# Tuning a minibinder against rice expansin-like B1

The starting design was a helical minibinder of 79 residues that rested its second and third helices on strands and loops of expansin-like B1 from Oryza sativa subsp. japonica. All structures and binding outcomes here were computed, not measured.

Target sequence: DANFTVSRAAYYPNSDIKGTENGACEYGAFGATLNNGDVSASASLYRDGVGCGACYQVRCTNPYYCSPNGVTIVITDSGASDGTDFILSQHAFTRMAQSTDAGTALLTLGVVGIEYRRVSCTYPNKNIVFKITESSNFPNYLEFEIWYQQGNQDIIAVQLCETVNLTCQLLSRTHGAVWAAVSPPSGPLSIRMLFSSGAPRGGDTWLVPTNIVPQNWTAGATYDSGVQVQLQ

Starting binder: VDSEDAKYFKNKAIRHLFKVLYHFVNKLRNGEFSLEEFEIVFNILKAQILEAIKSAPEEDRKLALALLKEYEKIIKEAE

Predicted complex (target, then binder):
Amino acid sequence: DANFTVSRAAYYPNSDIKGTENGACEYGAFGATLNNGDVSASASLYRDGVGCGACYQVRCTNPYYCSPNGVTIVITDSGASDGTDFILSQHAFTRMAQSTDAGTALLTLGVVGIEYRRVSCTYPNKNIVFKITESSNFPNYLEFEIWYQQGNQDIIAVQLCETVNLTCQLLSRTHGAVWAAVSPPSGPLSIRMLFSSGAPRGGDTWLVPTNIVPQNWTAGATYDSGVQVQLQ
Amino acid sequence: VDSEDAKYFKNKAIRHLFKVLYHFVNKLRNGEFSLEEFEIVFNILKAQILEAIKSAPEEDRKLALALLKEYEKIIKEAE
Repeated sequence: DANFTVSRAAYYPNSDIKGTENGACEYGAFGATLNNGDVSASASLYRDGVGCGACYQVRCTNPYYCSPNGVTIVITDSGASDGTDFILSQHAFTRMAQSTDAGTALLTLGVVGIEYRRVSCTYPNKNIVFKITESSNFPNYLEFEIWYQQGNQDIIAVQLCETVNLTCQLLSRTHGAVWAAVSPPSGPLSIRMLFSSGAPRGGDTWLVPTNIVPQNWTAGATYDSGVQVQLQ
Repeated sequence: VDSEDAKYFKNKAIRHLFKVLYHFVNKLRNGEFSLEEFEIVFNILKAQILEAIKSAPEEDRKLALALLKEYEKIIKEAE
């Protein structure tokens, strides 16, 4: 039913998940362990940060070593390697193989042929979480990331609303998965997310948290949104 | 200043701060951000950069100080 795109994949030079904490999406250590370490860079799928948190099924095509199921990865980084759409964690790269021994053999091949498709991310029993970054400075500089986005839709807009007076502003994506507000409103806040339907005539959906971000938000803190994208 | 300046930093916190700063200077240049708004965020980020470079590699410190001077010139010229 879903068409795969033909491409190639390489891997990060360090074993398992090492190095993946430094990805361009700015997830830090969270990005290294997200999705059980099945994470990837992509220059083509990064899309100036829009691609951060998107999930893809990636399967290699070597008949001796590769499993037809491949691995599902989350985009956490932008990385350029000639002729590849993916630079996988070694953890994810070896999981494309049909066995542990085949995974070791795959690593010795280096860059391999793959097929891939966009798929839904799944985060069972997790709501979307807002991570207020350590770069934030209360009260005049609010910077955050949106973690554990389920599904296969892009976040195309983020709105910050003060919840008592319902004054709202559209936020800028600075880079990666990072959103920022200068001089945000005083008061309890709602971070609202617009998801693309992919359809040319709209059908885009606002997801509105049931929980607020408190008036006295703290740099480095996480706030559970109370909501999650419904899987279809 | 330009989009590639931040990639040369070894310290990832400093790299992040300069990516944010570059974002906002572009909003200033495009007329999407007032000088007053830019100065607010610049002063906040500058303070964080100055703290971060105290424990950063020598190359990062030198580059950060040079870039901060370039941003200060941009502010002065916009006044």

On the binder's helix 2, His16 and Lys19 faced a polar patch formed by target Glu26, Glu143 and His175, while binder His23 and Lys27 met a strand carrying target Ser172 and Thr174. Binder Phe24, Phe33 and several nonpolar side chains of helix 3 gathered around target Tyr141 and Val182.

## 1. K12H, K19R, H23F and Y71F

Binder Lys12 grazed target Asn22, Lys19 formed a salt bridge with target Glu26, and His23 rested on target Thr174. Binder Tyr71 had no lasting contact. This variant's predicted grip was about as tight as before, so the starting design stayed.

The new His12 hydrogen-bonded to target Asn22 and Glu26, Arg19 kept the salt bridge, and Phe23 covered target Ser172 and Thr174. Binder His16 lost hydrogen bonds, perhaps offsetting the gains.

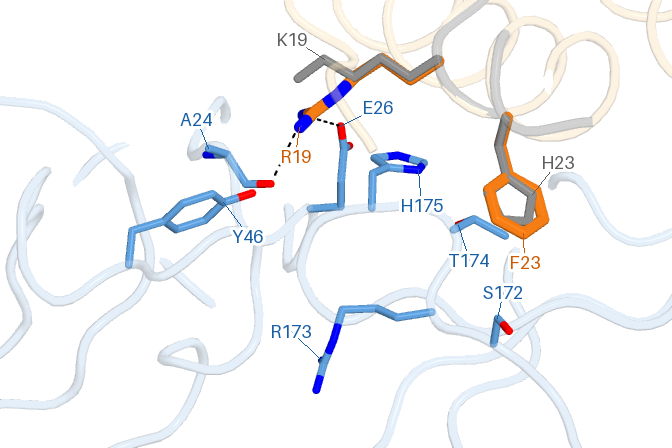
K19R and H23F near target Glu26, Ser172, Thr174 and His175, with old side chains gray, new ones orange and target residues blue. Dashes in these pictures mark polar contacts in a single prediction; the text follows the consensus of the predictions, so the two can differ.

## 2. K19Y, K27S, I40Y and V41Y

Binder Lys19 and Lys27 bonded to target Glu26 and Ser172 respectively, while binder Ile40 and Val41 leaned on target Val182. Against the starting design, this variant likely lost on binding by a wide margin.

No reliable pose emerged. The tyrosines may have crowded the interface, though removing the lysines could also have mattered.

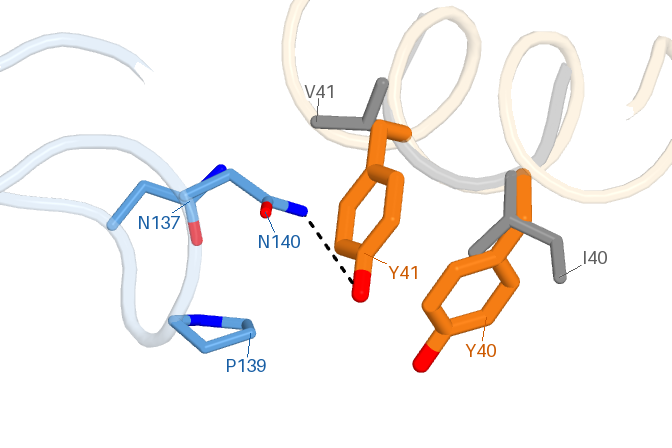
V41Y and I40Y near target Asn137, Pro139 and Asn140, with the earlier binder overlaid.

## 3. K19R, L45F, A52L and E79Q

Binder Lys19 paired with target Glu26, and Leu45 touched target Tyr141. Binder Ala52 and Glu79 had no steady partners on the target. Carrying these mutations, the binder was predicted to outperform the starting design, and it became the best design so far.

Arg19 preserved the salt bridge, and Phe45 met target Tyr141. Contact between aromatic rings is a plausible benefit, but no mutation was tested alone.

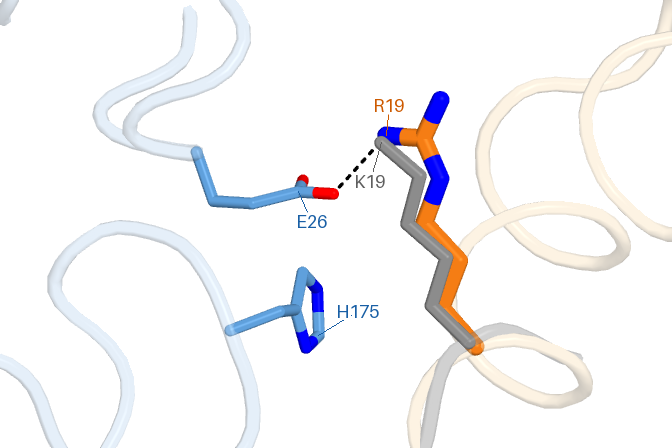
K19R beside target Glu26 and His175.

## 4. H23S, F24V and K27H

Binder His23 hydrogen-bonded to target Ser172, which Lys27 only brushed, and Phe24 lay against target Tyr141, Ala180 and Val182. Set against the best design so far, this variant's computed binding was far inferior.

It could not be placed with confidence. Shrinking neighboring rings together probably removed much of helix 2's packing surface.

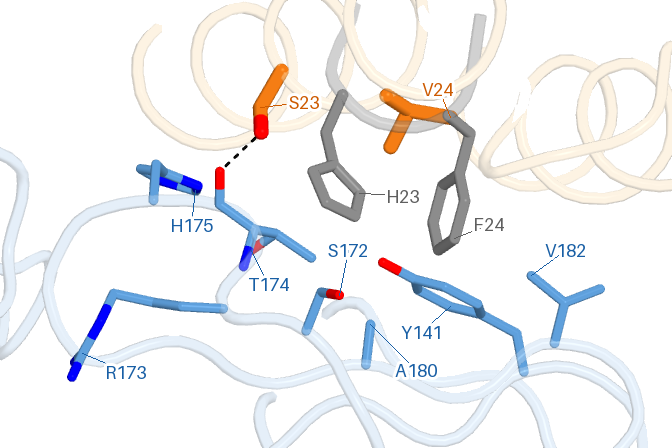
H23S and F24V near target Tyr141, Ser172, Thr174, Ala180 and Val182.

## 5. H16L

Binder His16 hydrogen-bonded to target Glu143 and nestled against target Val178. The H16L variant's modelled grip was far looser than before.

Leu16 held no steady contact, and the binder sat differently. A leucine side chain cannot hydrogen-bond, which suggests that histidine's polar ring helped anchor the binder at this acidic patch.

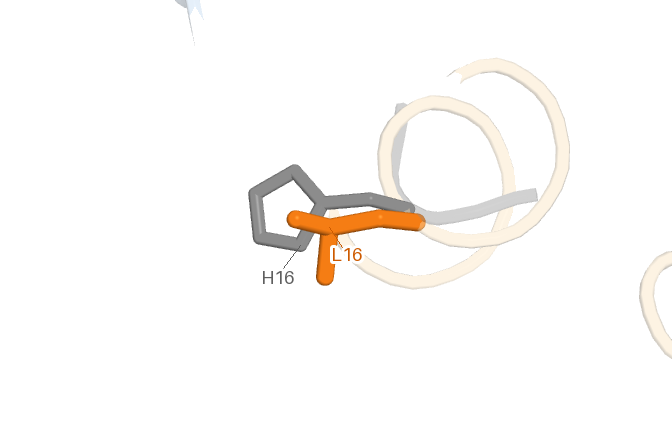
H16L with the earlier binder overlaid and no target residues drawn.

## 6. S3L, H16R, H23F and L67F

Binder His16 and His23 hydrogen-bonded to target Glu143 and Ser172 respectively, while binder Ser3 and Leu67 lacked regular contacts. Against the best design so far, this set likely lost on binding.

Arg16 formed salt bridges with target Glu26, Glu143 and Glu145, and Phe23 lay along the target strand. However, binder Arg19 lost its own bridge, and some nonpolar packing disappeared. The longer Arg16 may have matched the patch's charge while disturbing the fit.

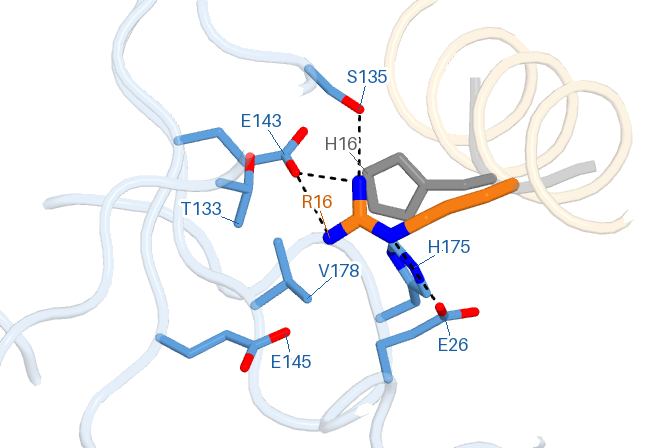
H16R among target Glu26, Ser135, Glu143 and Glu145.

## 7. E4D, H16F, L17K and A78F

Binder His16 bonded to target Glu143, and Leu17 skimmed target Ser135. Binder Glu4 and Ala78 made no stable contact. With these mutations, the binder was expected to underperform the best design so far.

Lys17 gained a hydrogen bond to target Ser135. Phe16 occupied histidine's site without bonding to target Glu143, and a nonpolar ring beside acidic groups may have been the cost.

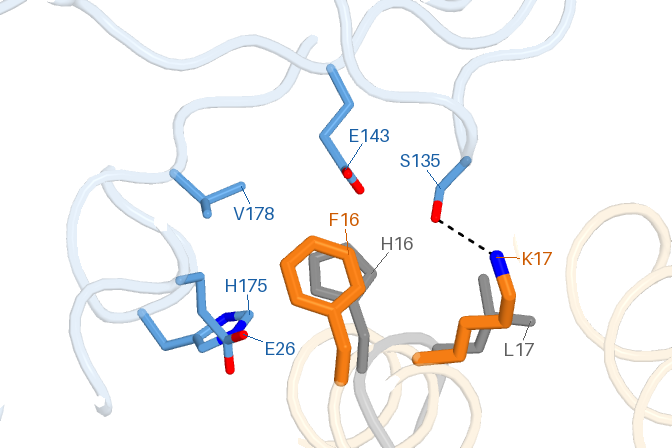
H16F and L17K near target Glu26, Ser135, Glu143 and His175.

## 8. L17Q, I40V and F45L

Binder Leu17, Ile40 and Phe45 sat by target Ser135, Val182 and Tyr141 respectively. Compared with the best design so far, this variant's predicted binding was inferior.

Gln17 hydrogen-bonded to target Ser135 and Val40 still reached target Val182, but Leu45 hardly met target Tyr141. Weaker aromatic packing could explain the result, though the mutations were not separated.

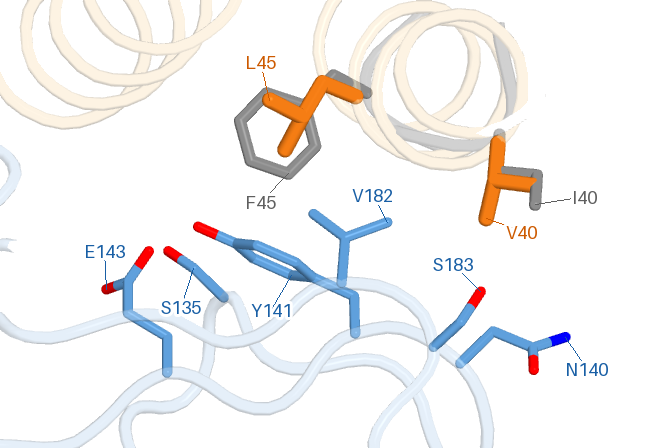
I40V and F45L near target Asn140, Tyr141 and Val182.

## 9. R15K

Binder Arg15, on helix 2, made only glancing contact with target Asn22. The R15K variant's computed grip was neither clearly tighter nor looser, and the mutation was not kept.

Lys15 had no lasting target contact. Exchanging positive side chains at the rim probably changed little.

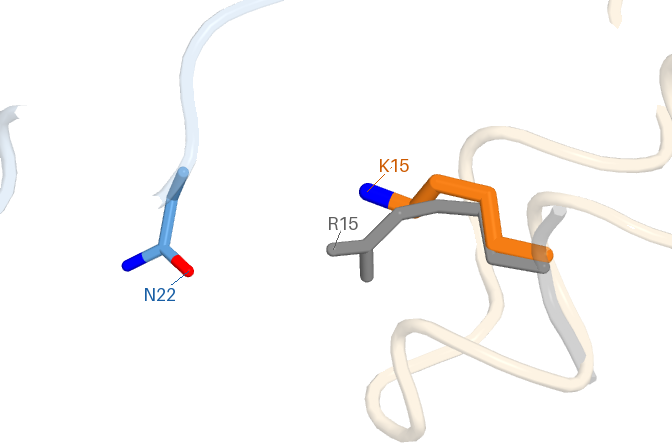
R15K beside target Asn22.

## 10. E37K

Binder Glu37, on helix 3, just reached target Val182. Against the best design so far, E37K likely won on binding, and it was carried forward.

Lys37 settled against target Val182. Its long hydrocarbon stem may suit that nonpolar surface while leaving the charged tip in water. The charge reversal could also have helped, although no salt bridge appeared.

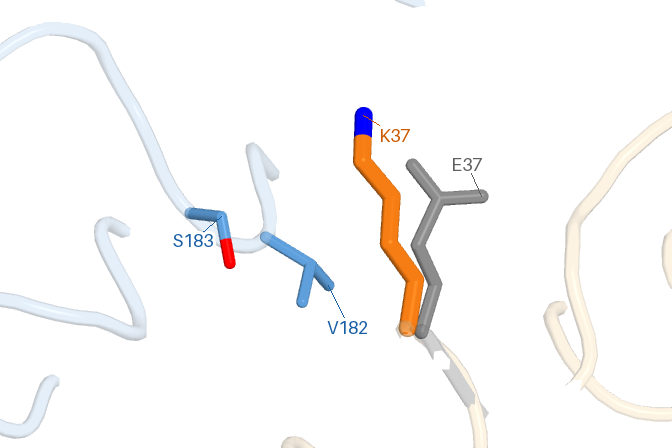
E37K beside target Val182 and Ser183.

## 11. H23A

Binder His23 hydrogen-bonded to target Ser172 and pressed on target Thr174. Carrying H23A, the binder was predicted to underperform the best design so far.

Ala23 still touched target Thr174 but no longer reached target Ser172. That reach may matter more than the hydrogen bond itself, since Phe23 touched both residues in variant 1, which tied.

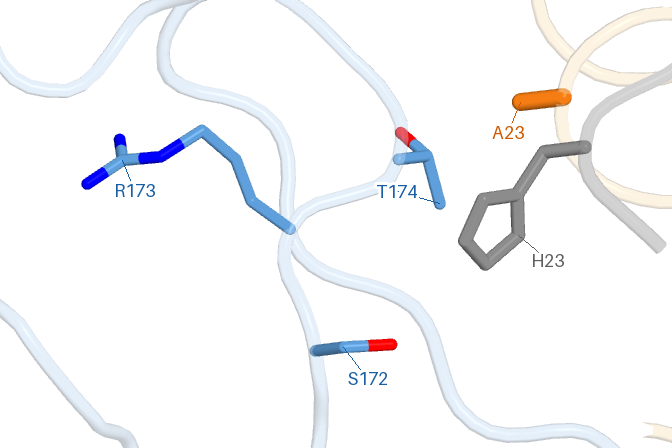
H23A beside target Ser172, Arg173 and Thr174.

## 12. K37I

Binder Lys37 lay against target Val182. Set beside the best design so far, the K37I variant's modelled binding was far inferior.

Ile37 also touched target Val182, so that contact does not explain the drop. Binder Phe24, Ile40 and Ile44 each lost some packing, hinting that the branched, uncharged side chain unsettled the surrounding fit.

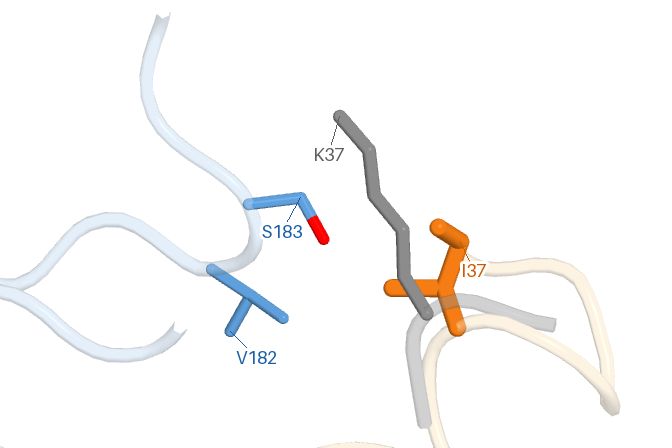
K37I beside target Val182 and Ser183.

## 13. V20W, H23S, F45L and Q48Y

Binder Val20 lightly touched target Tyr141 and Thr174, and His23 bonded to target Ser172. Phe45 met target Tyr141, and Gln48 bonded to the backbone of target Ser135. This variant's predicted grip was much looser than before.

Its placement was uncertain. Tryptophan may have been too bulky for the middle of the interface, while the other mutations replaced established contacts.

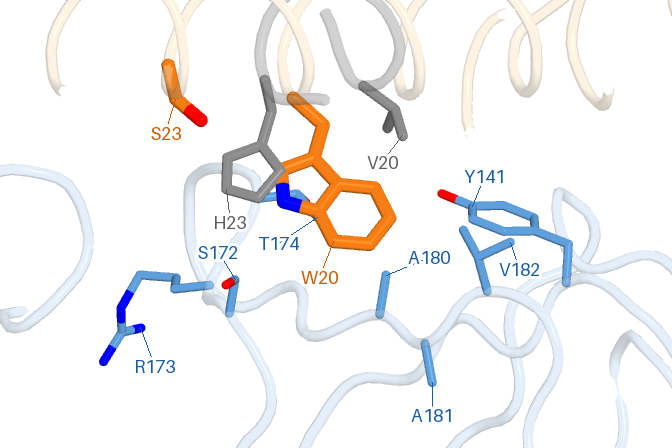
V20W and H23S near target Tyr141, Ser172, Thr174 and Val182.

## 14. I40L

Binder Ile40 rested on target Val182. Against the best design so far, I40L likely tied on binding, so isoleucine stayed.

Leu40 touched target Asn140 instead, apparently trading one modest contact for another.

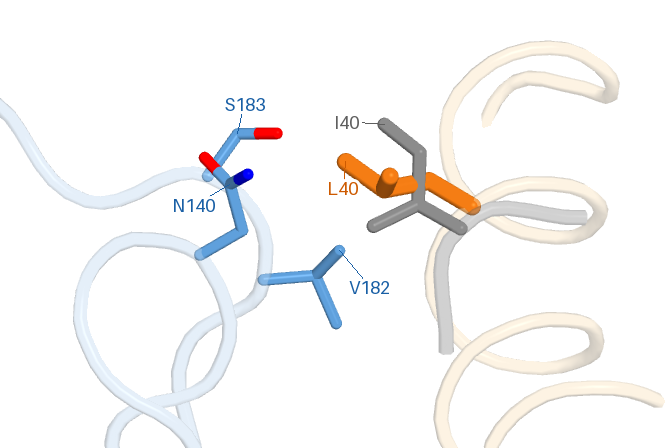
I40L near target Asn140, Val182 and Ser183.

## 15. K12H, H16R, H23V and K27A

All four binder residues made hydrogen bonds: Lys12 to target Asn22, His16 to target Glu143 and His175, and both His23 and Lys27 to target Ser172. With these mutations, the binder was expected to fall far short of the best design so far.

His12 bonded to target Glu26 and Arg16 again formed salt bridges, but neither Val23 nor Ala27 reached target Ser172. Releasing that strand while enlarging binder position 16 may have outweighed the new bonds.

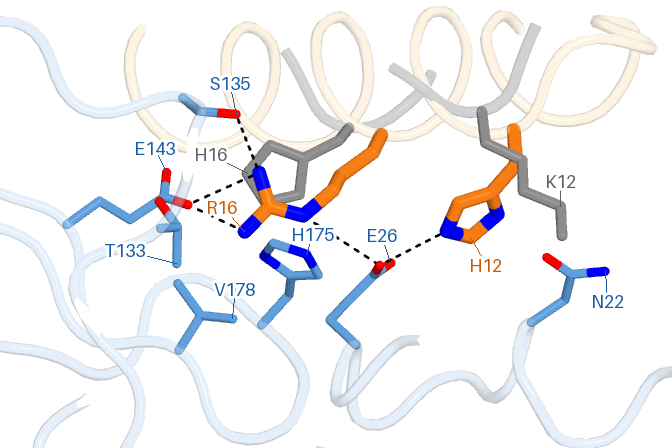
H16R and K12H near target Asn22, Glu26, Ser135 and Glu143.

## 16. H16E, V20M, H23N and I44T

Binder His16 and His23 bonded to target Glu143 and Ser172 respectively, Val20 grazed target Thr174, and Ile44 met target Asn137 and Asn140. Weighed against the best design so far, this variant's computed binding was far inferior.

There was no dependable pose to inspect. Repulsion between Glu16 and the target's glutamates is one plausible contributor.

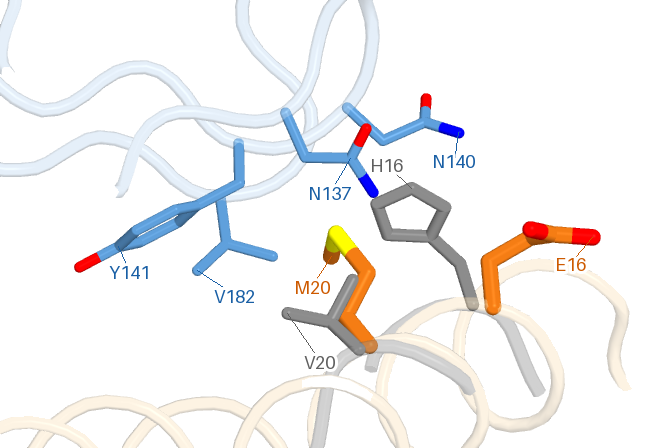
H16E and V20M with target Asn137, Asn140, Tyr141 and Val182, and the earlier binder overlaid.

## 17. F9L, L17K and L68I

Binder Leu17 brushed target Ser135, while Phe9 in a binder loop and Leu68 on helix 4 had no steady target contact. This variant's predicted grip was tighter than before, and all three mutations were kept.

Lys17 hydrogen-bonded to target Ser135, which binder Phe45 now touched too. The bond may have helped, but variants 7 and 8 also made it and fared worse, perhaps because they replaced binder His16 or Phe45. Indirect effects of F9L and L68I remain possible.

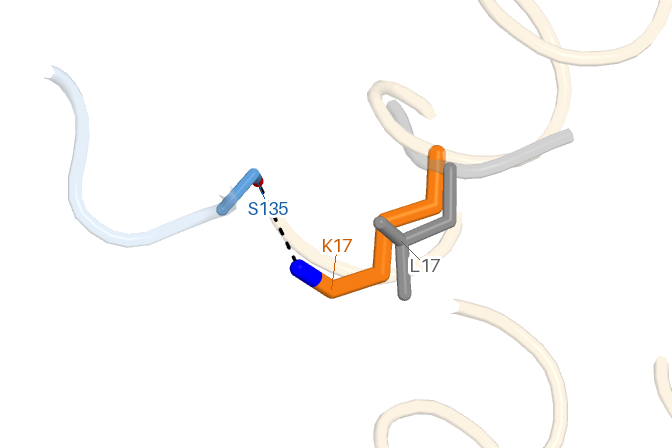
L17K beside target Ser135.

## What the predictions favor

Variant 17 was the best overall, with far better predicted binding than the start and a confidently modelled interface. It carried F9L, L17K, K19R, E37K, L45F, A52L, L68I and E79Q.

Final binder: VDSEDAKYLKNKAIRHKFRVLYHFVNKLRNGEFSLEKFEIVFNIFKAQILELIKSAPEEDRKLALALIKEYEKIIKEAQ

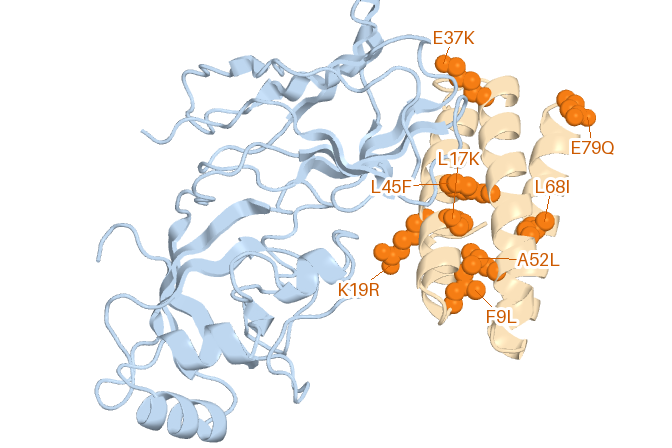
The final complex, with the target pale blue, the binder pale orange and side chains that differ from the start as orange spheres.

On the binder's polar side, the predictions favor His16, hydrogen-bonding among target Glu26, Glu143 and His175. Every variant with a nonpolar, acidic or longer basic replacement fared worse, although only leucine was tested alone. Binder position 23 appears to need a ring that reaches target Ser172 and Thr174. Lys17 by target Ser135 and Arg19 by target His175 fit well, but arrived alongside other mutations.

Around target Tyr141 and Val182, the predictions favor the binder's aromatic Phe24 and Phe45, modest aliphatic side chains at 40 and 41, and lysine over glutamate or isoleucine at 37. Judging from combined mutations, it is best to avoid bulky rings at binder positions 20, 40 and 41, and to avoid shrinking 23 and 24 together.